# Designing a minibinder for a DUF6325 protein from Gordonia

A leucine sits in a loop of our target, offering a greasy foothold right beside a strongly acidic helix. The target is a DUF6325 family protein from Gordonia, or possibly one domain of it, and the binder is a helical miniprotein of 84 residues. Every structure and binding outcome here is computed, and none has been measured.

Target sequence: MSNPAAGTLGPVELMVVSLAQPAPSPEVIGALVAQVEAGVVRVLDFVVVTKSVAGDVEVTEVEFDALGATALDLAVPGLTGDEDIEVLAETLEPGATAAIVALELVWARELGARLAAEGSEVVASERIPSVVVNEIAALAD

Starting binder: SRIERLLEAHLRLIEASPVAGNIAFRLAMLELSPEERAEMRRAVRRLAAEGPPSPAVRSALRIAEEFEEVDGPEAFAEARRRAR

That leucine is target Leu79. From the binder's second helix, Ile23, Arg26 and Leu27 gather around it, while Asn22, Arg26 and the fourth helix's Arg62 meet the acidic pair of target Glu83 and Asp84. The binder's fifth helix lies along target Val76 to Gly78.

In each round, a script mutates the best binder so far, called the parent sequence, and the variant is compared with that parent.

## Round 1: Ala43 to Leu, Ala49 to Gly

Both alanines are in the binder's third helix, and neither keeps up contact with the target. Relative to the parent sequence, the pair of mutations is likely neutral for binding. Leu43 and Gly49 stay clear of the target too, which probably explains the indifference.

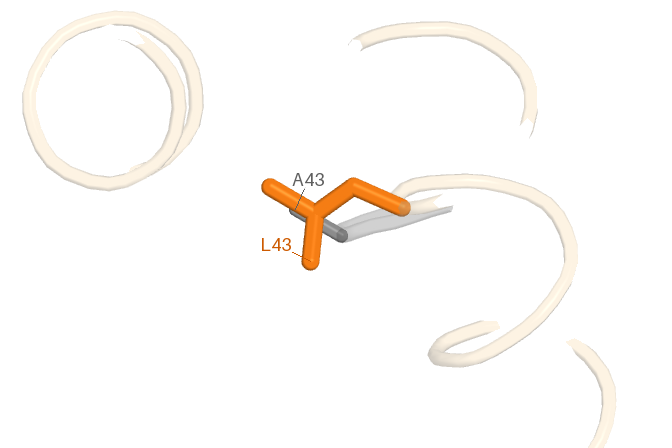
Ala43 to Leu, with no target residue near enough to draw; in the close-ups, old side chains are gray, new ones orange and target residues blue. In every panel, a dashed line is a polar contact in that particular model; the text goes by what most predictions agree on, which may be fewer bonds.

## Round 2: Pro52 to Gly, Ala64 to Val

Binder Pro52 is in a loop and Ala64 in the fourth helix, both off the interface. Binding-wise, the variant is predicted to be essentially unchanged. Neither new residue engages the target, and a new hydrogen bond from binder Arg84 to the backbone of target Thr80 brings no clear advantage. The parent stays.

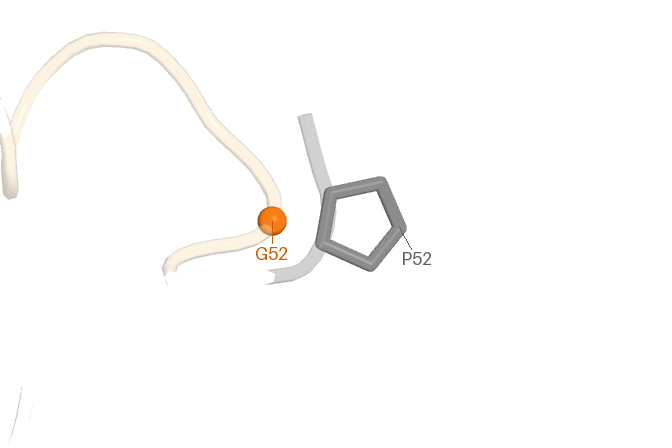
Pro52 to Gly, with no target residue close enough to show.

## Round 3: Ala64 to Val, Phe67 to His

Ala64 to Val returns, now with a mutation of Phe67, another fourth-helix residue without lasting target contact. Together they make a better predicted binder than the parent, and both are carried forward.

Neither new side chain engages the target, but the pose shifts. Binder Ala77 gains a backbone-to-backbone hydrogen bond with target Pro77, and binder Arg80 forms a salt bridge with target Asp45 and packs against Val47. Meanwhile, binder Arg26 loses its hydrogen bond to the target Leu79 backbone, and binder Phe76 leaves target Val76. The benefit seems indirect, perhaps from altered helix packing. Val64 brought no gain in round 2, but His67 is never tried alone.

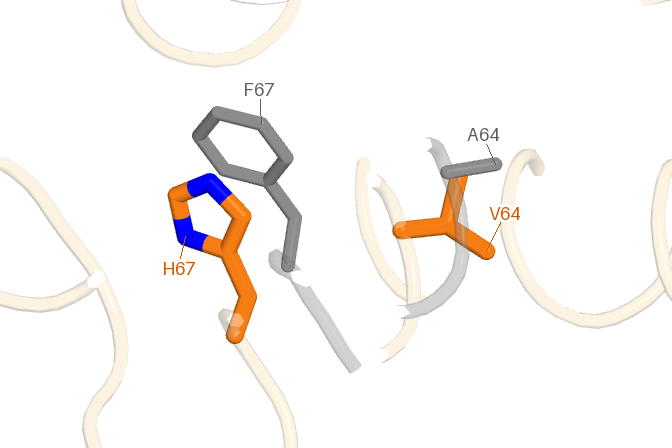
Ala64 to Val and Phe67 to His, with no target residue within drawing range.

## Round 4: Leu27 to Phe, Ile63 to Met

Binder Leu27 rests against target Leu9 and Leu79, while Ile63, in the fourth helix, only grazes target Glu83. For this pair, predicted binding is far lower. The variant cannot be placed on the target with confidence, so there are no new contacts to read. A rigid ring may fit poorly between the target leucines, though Met63 could also be responsible.

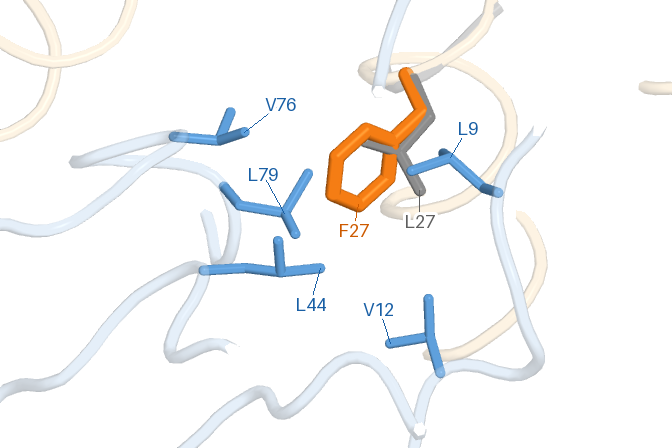
Leu27 to Phe, laid onto the parent's pose, with target Leu9, Val12, Leu44, Val76 and Leu79.

## Round 5: Glu31 to Phe, Ala77 to His

Glu31, at the end of the binder's second helix, brushes target Ala5 to Gly7. Ala77 packs against target Pro77 and bonds to its backbone. Bearing both mutations, the binder is expected to bind much less strongly.

Phe31 finds target Pro4 and Leu9, and His77 still touches Pro77. However, the pose moves, and both the backbone bond and the salt bridge from binder Arg80 to target Asp45 disappear. Either larger side chain may be displacing the fifth helix.

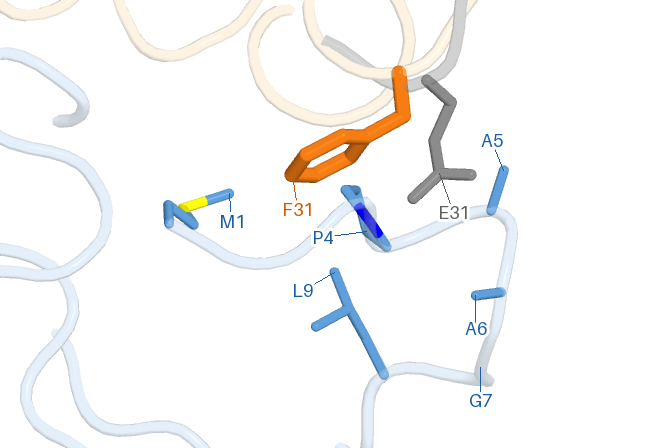
Glu31 to Phe beside target Met1, Pro4, Ala5, Ala6, Gly7 and Leu9.

## Round 6: Asn22 to Arg, Arg62 to Glu

Binder Asn22 hydrogen-bonds to target Asp84, and Arg62 forms a salt bridge with target Glu83. The modelled interaction suffers with these mutations. Arg22 pairs with both acids, but Glu62 puts a negative charge next to Glu83, and binder Val19 loses target Leu88. Repulsion is a plausible cause, although Arg22 may carry its own cost.

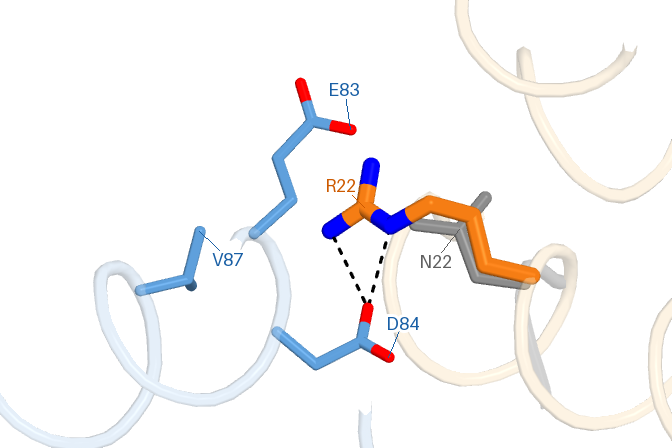
Asn22 to Arg near target Glu83, Asp84 and Val87.

## Round 7: Pro18 to Tyr, Arg26 to Thr

Pro18, in the binder's second helix, just skims target Asp84. Arg26 lies against target Leu79 and forms salt bridges with Glu83 and Asp84. These mutations are likely very detrimental to binding.

Tyr18 hydrogen-bonds to target Glu83 and packs against Val87. Thr26 keeps Leu79 but, being short and uncharged, gives up the salt bridges. That probably outweighs the tyrosine's gains, especially as the fifth helix also loses its backbone bond to target Pro77 and its Arg80 bridge to target Asp45.

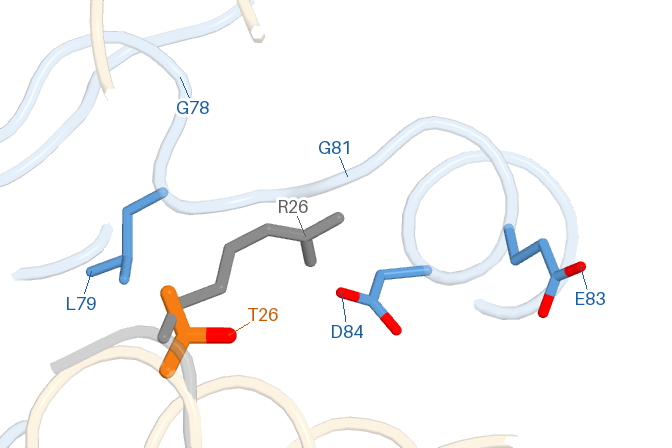
Arg26 to Thr among target Gly78, Leu79, Gly81, Glu83 and Asp84.

## Round 8: Leu30 to Tyr, Arg62 to Ala

Leu30, in the binder's second helix, leans on target Val76, and Arg62 pairs with target Glu83. Binding-wise, the variant is predicted to be impaired. Tyr30 still meets Val76, whereas Ala62 no longer engages the target. Read alongside round 6, this suggests that the positive charge at 62 is useful, though neither round isolates it.

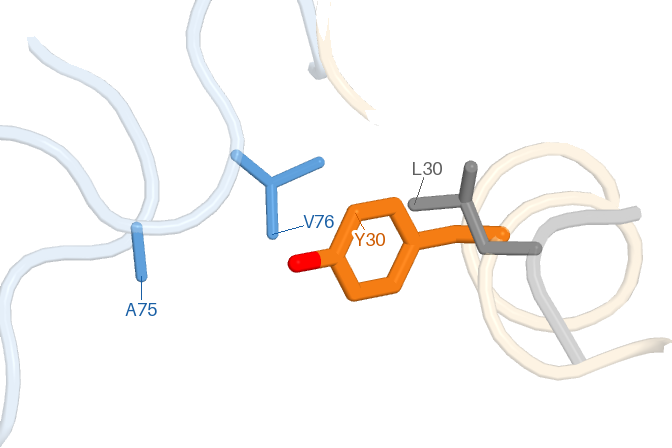
Leu30 to Tyr next to target Ala75 and Val76.

## Round 9: Arg80 to Lys, Ala83 to Thr

In the parent, binder Arg80 forms salt bridges with target Asp45 and Glu61, packs against Val47 and Gly78, and hydrogen-bonds to the Thr80 backbone. Binder Ala83, also in the fifth helix, touches target Asp82. The mutations make a much poorer predicted binder than the parent.

In a shifted pose, Lys80 retains only Gly78, and Thr83 loses Asp82. Lysine preserves the charge but lacks arginine's broad guanidinium group, which can bond to several partners at once. That difference may matter here, though Thr83 could share the blame.

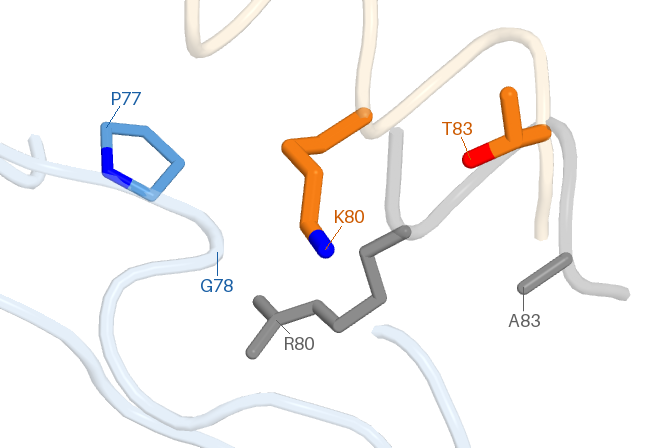
Arg80 to Lys and Ala83 to Thr near target Pro77 and Gly78, with the parent laid onto the new pose.

## Round 10: Leu27 to Met, Arg80 to Ile

Binder Leu27 contacts target Leu9 and Leu79, and Arg80 reaches target Asp45 and Glu61. For this variant, computed binding is far lower, and no reliable pose emerges. Isoleucine cannot supply arginine's polar bonds, which is a likely problem, but the effect of the more flexible Met27 cannot be separated out.

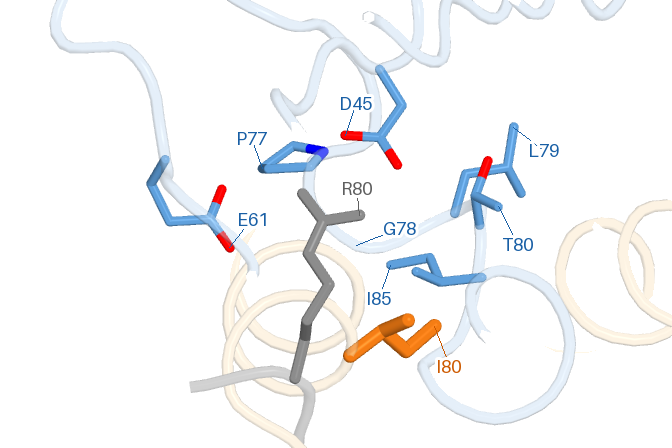
Arg80 to Ile, laid onto the parent's pose, with target Asp45, Glu61, Pro77 to Thr80 and Ile85.

## Round 11: Glu31 to Gln, Ala77 to Val

Binder Glu31 lightly touches the target's N-terminal stretch, while Ala77 sits against target Pro77. With these mutations, the binder is expected to bind less strongly.

Gln31 hydrogen-bonds to the backbone of target Ala5 and Gly7, and Val77 packs against target Pro4 and Pro77. Yet, as in round 5, the pose shifts, breaking the Pro77 backbone bond and the bridge from binder Arg80 to target Asp45. Extra contact with the N-terminus apparently does not repay those losses.

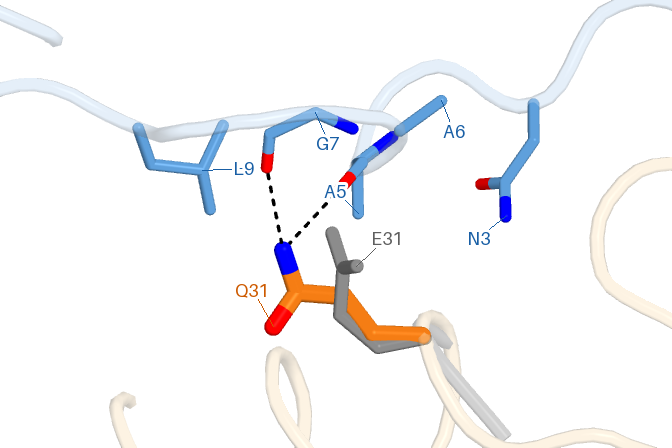
Glu31 to Gln beside target Asn3, Ala5, Ala6, Gly7 and Leu9.

## Round 12: Ile23 to Phe, Ala77 to Ile

Binder Ile23 nestles against target Leu14 and Leu79, and Ala77 holds close to target Pro77. The predicted interaction suffers badly, and the variant's placement is too uncertain to interpret. Both mutations add bulk at existing contacts, so crowding is a reasonable guess.

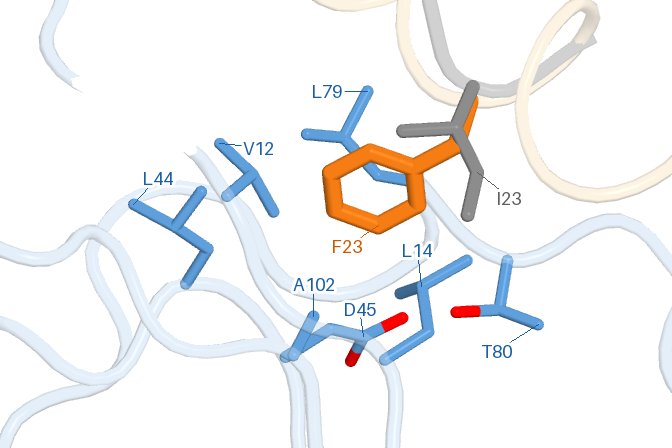
Ile23 to Phe with target Val12, Leu14, Leu44, Asp45, Leu79, Thr80 and Ala102.

## Round 13: Ala77 to Ile, Arg80 to Tyr

Both positions are in the binder's fifth helix, where Ala77 bonds to target Pro77 and Arg80 to target Asp45, Glu61 and Thr80. The pair is likely detrimental to binding.

Ile77 packs against target Val76 and Pro77 without the backbone bond, and Tyr80 keeps only target Gly78. Binder Arg84 takes over the salt bridge to Asp45, which may cushion the loss, although the same takeover did not rescue round 5.

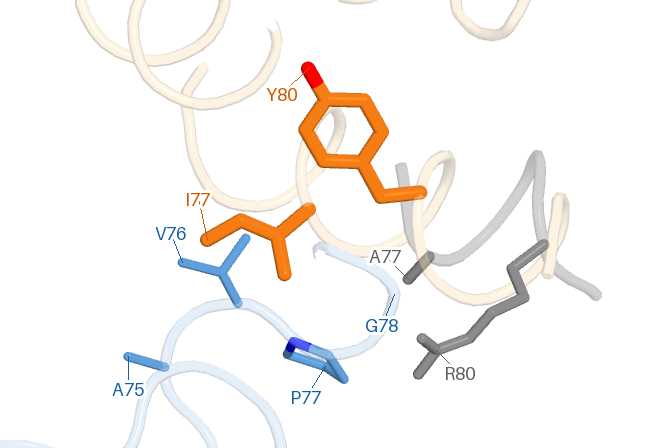
Arg80 to Tyr and Ala77 to Ile along target Ala75 to Gly78, with the parent laid onto the new pose.

## Round 14: Ile23 to Phe, Leu30 to Asn

Binder Ile23 touches target Leu14 and Leu79, and Leu30 covers target Val76. Binding-wise, the variant is predicted to be severely impaired.

Phe23 keeps Leu79 and trades Leu14 for target Val12, Leu44 and Ala102, while polar Asn30 hardly reaches Val76. Both Phe23 variants fare badly, hinting that the ring fits this hydrophobic patch poorly despite its wider reach.

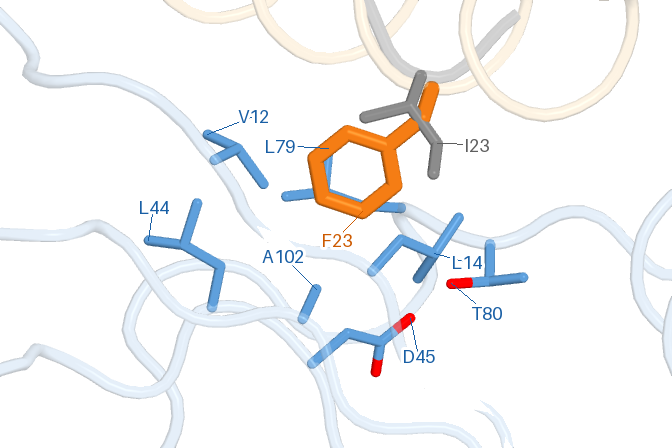
Ile23 to Phe amid target Val12, Leu14, Leu44, Leu79 and Ala102.

## Round 15: Asn22 to Arg, Ser59 to Ala

Binder Asn22 bonds to target Asp84, while Ser59, in the fourth helix, has no regular target partner. These mutations make a poorer predicted binder than the parent.

Ala59 stays off the interface. Arg22 again pairs with target Glu83 and Asp84, but binder Arg26 loses its salt bridge to Glu83, and binder Arg62 stops packing against it. The added arginine may simply compete for acids that already have partners.

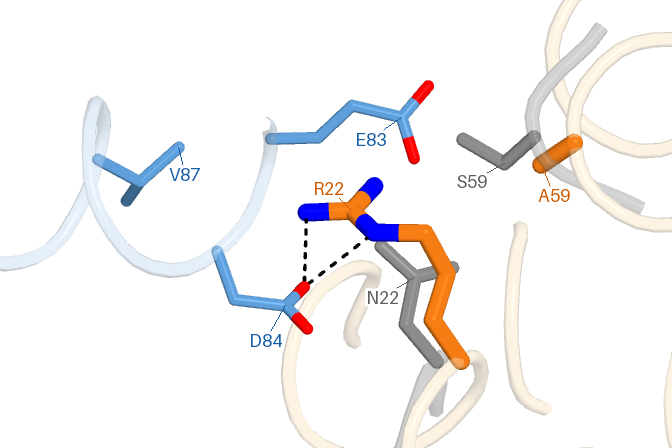
Asn22 to Arg facing target Glu83, Asp84 and Val87.

## Round 16: Glu31 to Ile, Arg80 to Trp

Binder Glu31 skirts target Ala5 to Gly7, and Arg80 ties into target Asp45, Glu61 and Thr80. For this pair, predicted binding is far lower.

Ile31 finds target Leu9, but Trp80 makes no lasting contact, and in the shifted pose binder Ala77 lets go of target Pro77. Losing the arginine seems the likelier cause, since every variant lacking it has fallen behind.

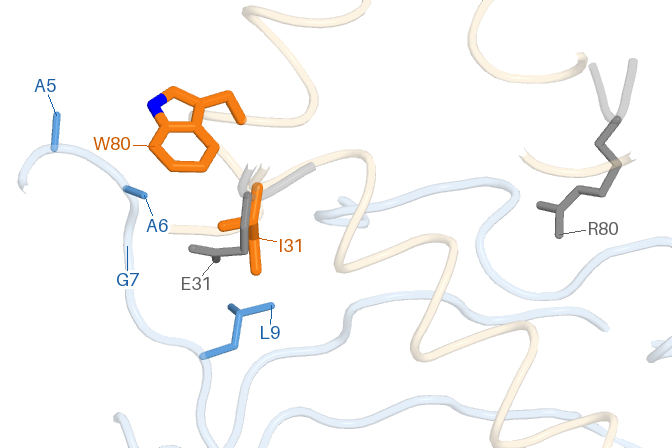
Arg80 to Trp and Glu31 to Ile, with target Ala5, Ala6, Gly7 and Leu9 and the parent laid onto the new pose.

## Round 17: Leu32 to Met, Val70 to Gly

Binder Leu32 is in the loop after the second helix and Val70 in the fourth helix, both off the interface. Bearing these mutations, the binder is predicted to bind more strongly, and both are kept.

Neither new residue engages the target. Binder Leu30 even loses its packing against target Val76, as Arg80 does against target Val47, so the contacts do not explain the gain.

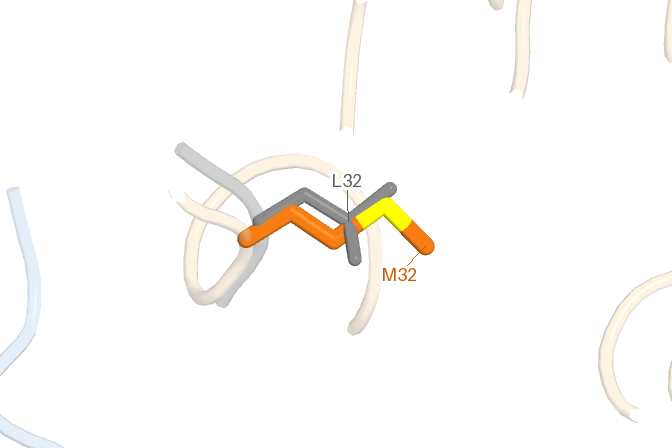
Leu32 to Met, with no target residue near enough to appear.

## What this target wants from a binder

The best design is the round 17 variant, carrying Leu32 to Met, Ala64 to Val, Phe67 to His and Val70 to Gly. Its modelled interface is confident, and its predicted binding is far better than the starting binder's.

Final binder: SRIERLLEAHLRLIEASPVAGNIAFRLAMLEMSPEERAEMRRAVRRLAAEGPPSPAVRSALRIVEEHEEGDGPEAFAEARRRAR

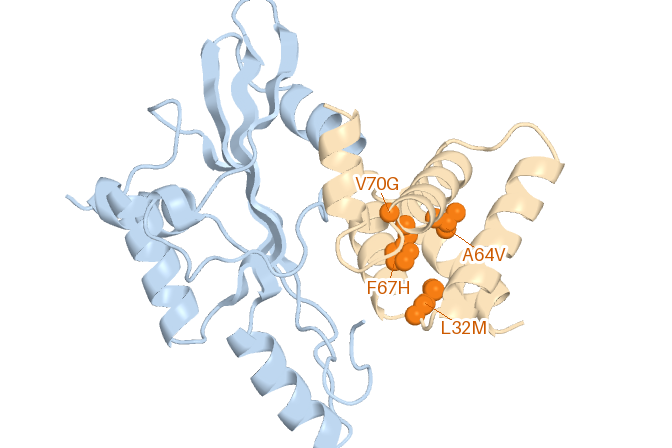
The final complex, with the target in pale blue, the binder in pale orange and side chains that differ from the start as orange spheres.

Because mutations came in pairs, preferences at single positions are inferences. The predictions favor medium-sized aliphatic side chains around target Leu79, with binder Ile23 also meeting target Leu14, and binder Leu27 meeting target Leu9 and Val76. Along the acidic helix, they favor keeping binder Val19 against target Asp84 and Val87, a neutral Asn22 bonded to Asp84, and arginines at 26 and 62 to pair with the acids.

On the binder's fifth helix, they favor a small alanine at 77, allowing the backbone bond to target Pro77, and arginine at 80 for target Asp45, Glu61 and Thr80. Just beyond, binder Arg84 adds salt bridges to target Asp82 and Glu86.

The predictions argue against aromatic rings at binder positions 23 and 27, another arginine at 22, bulk at 77, and replacing Arg26, Arg62 or Arg80, even with lysine in the last case. Both predicted gains come from positions that do not touch the target, so the favored approach is to preserve the contact residues and vary the scaffold behind them.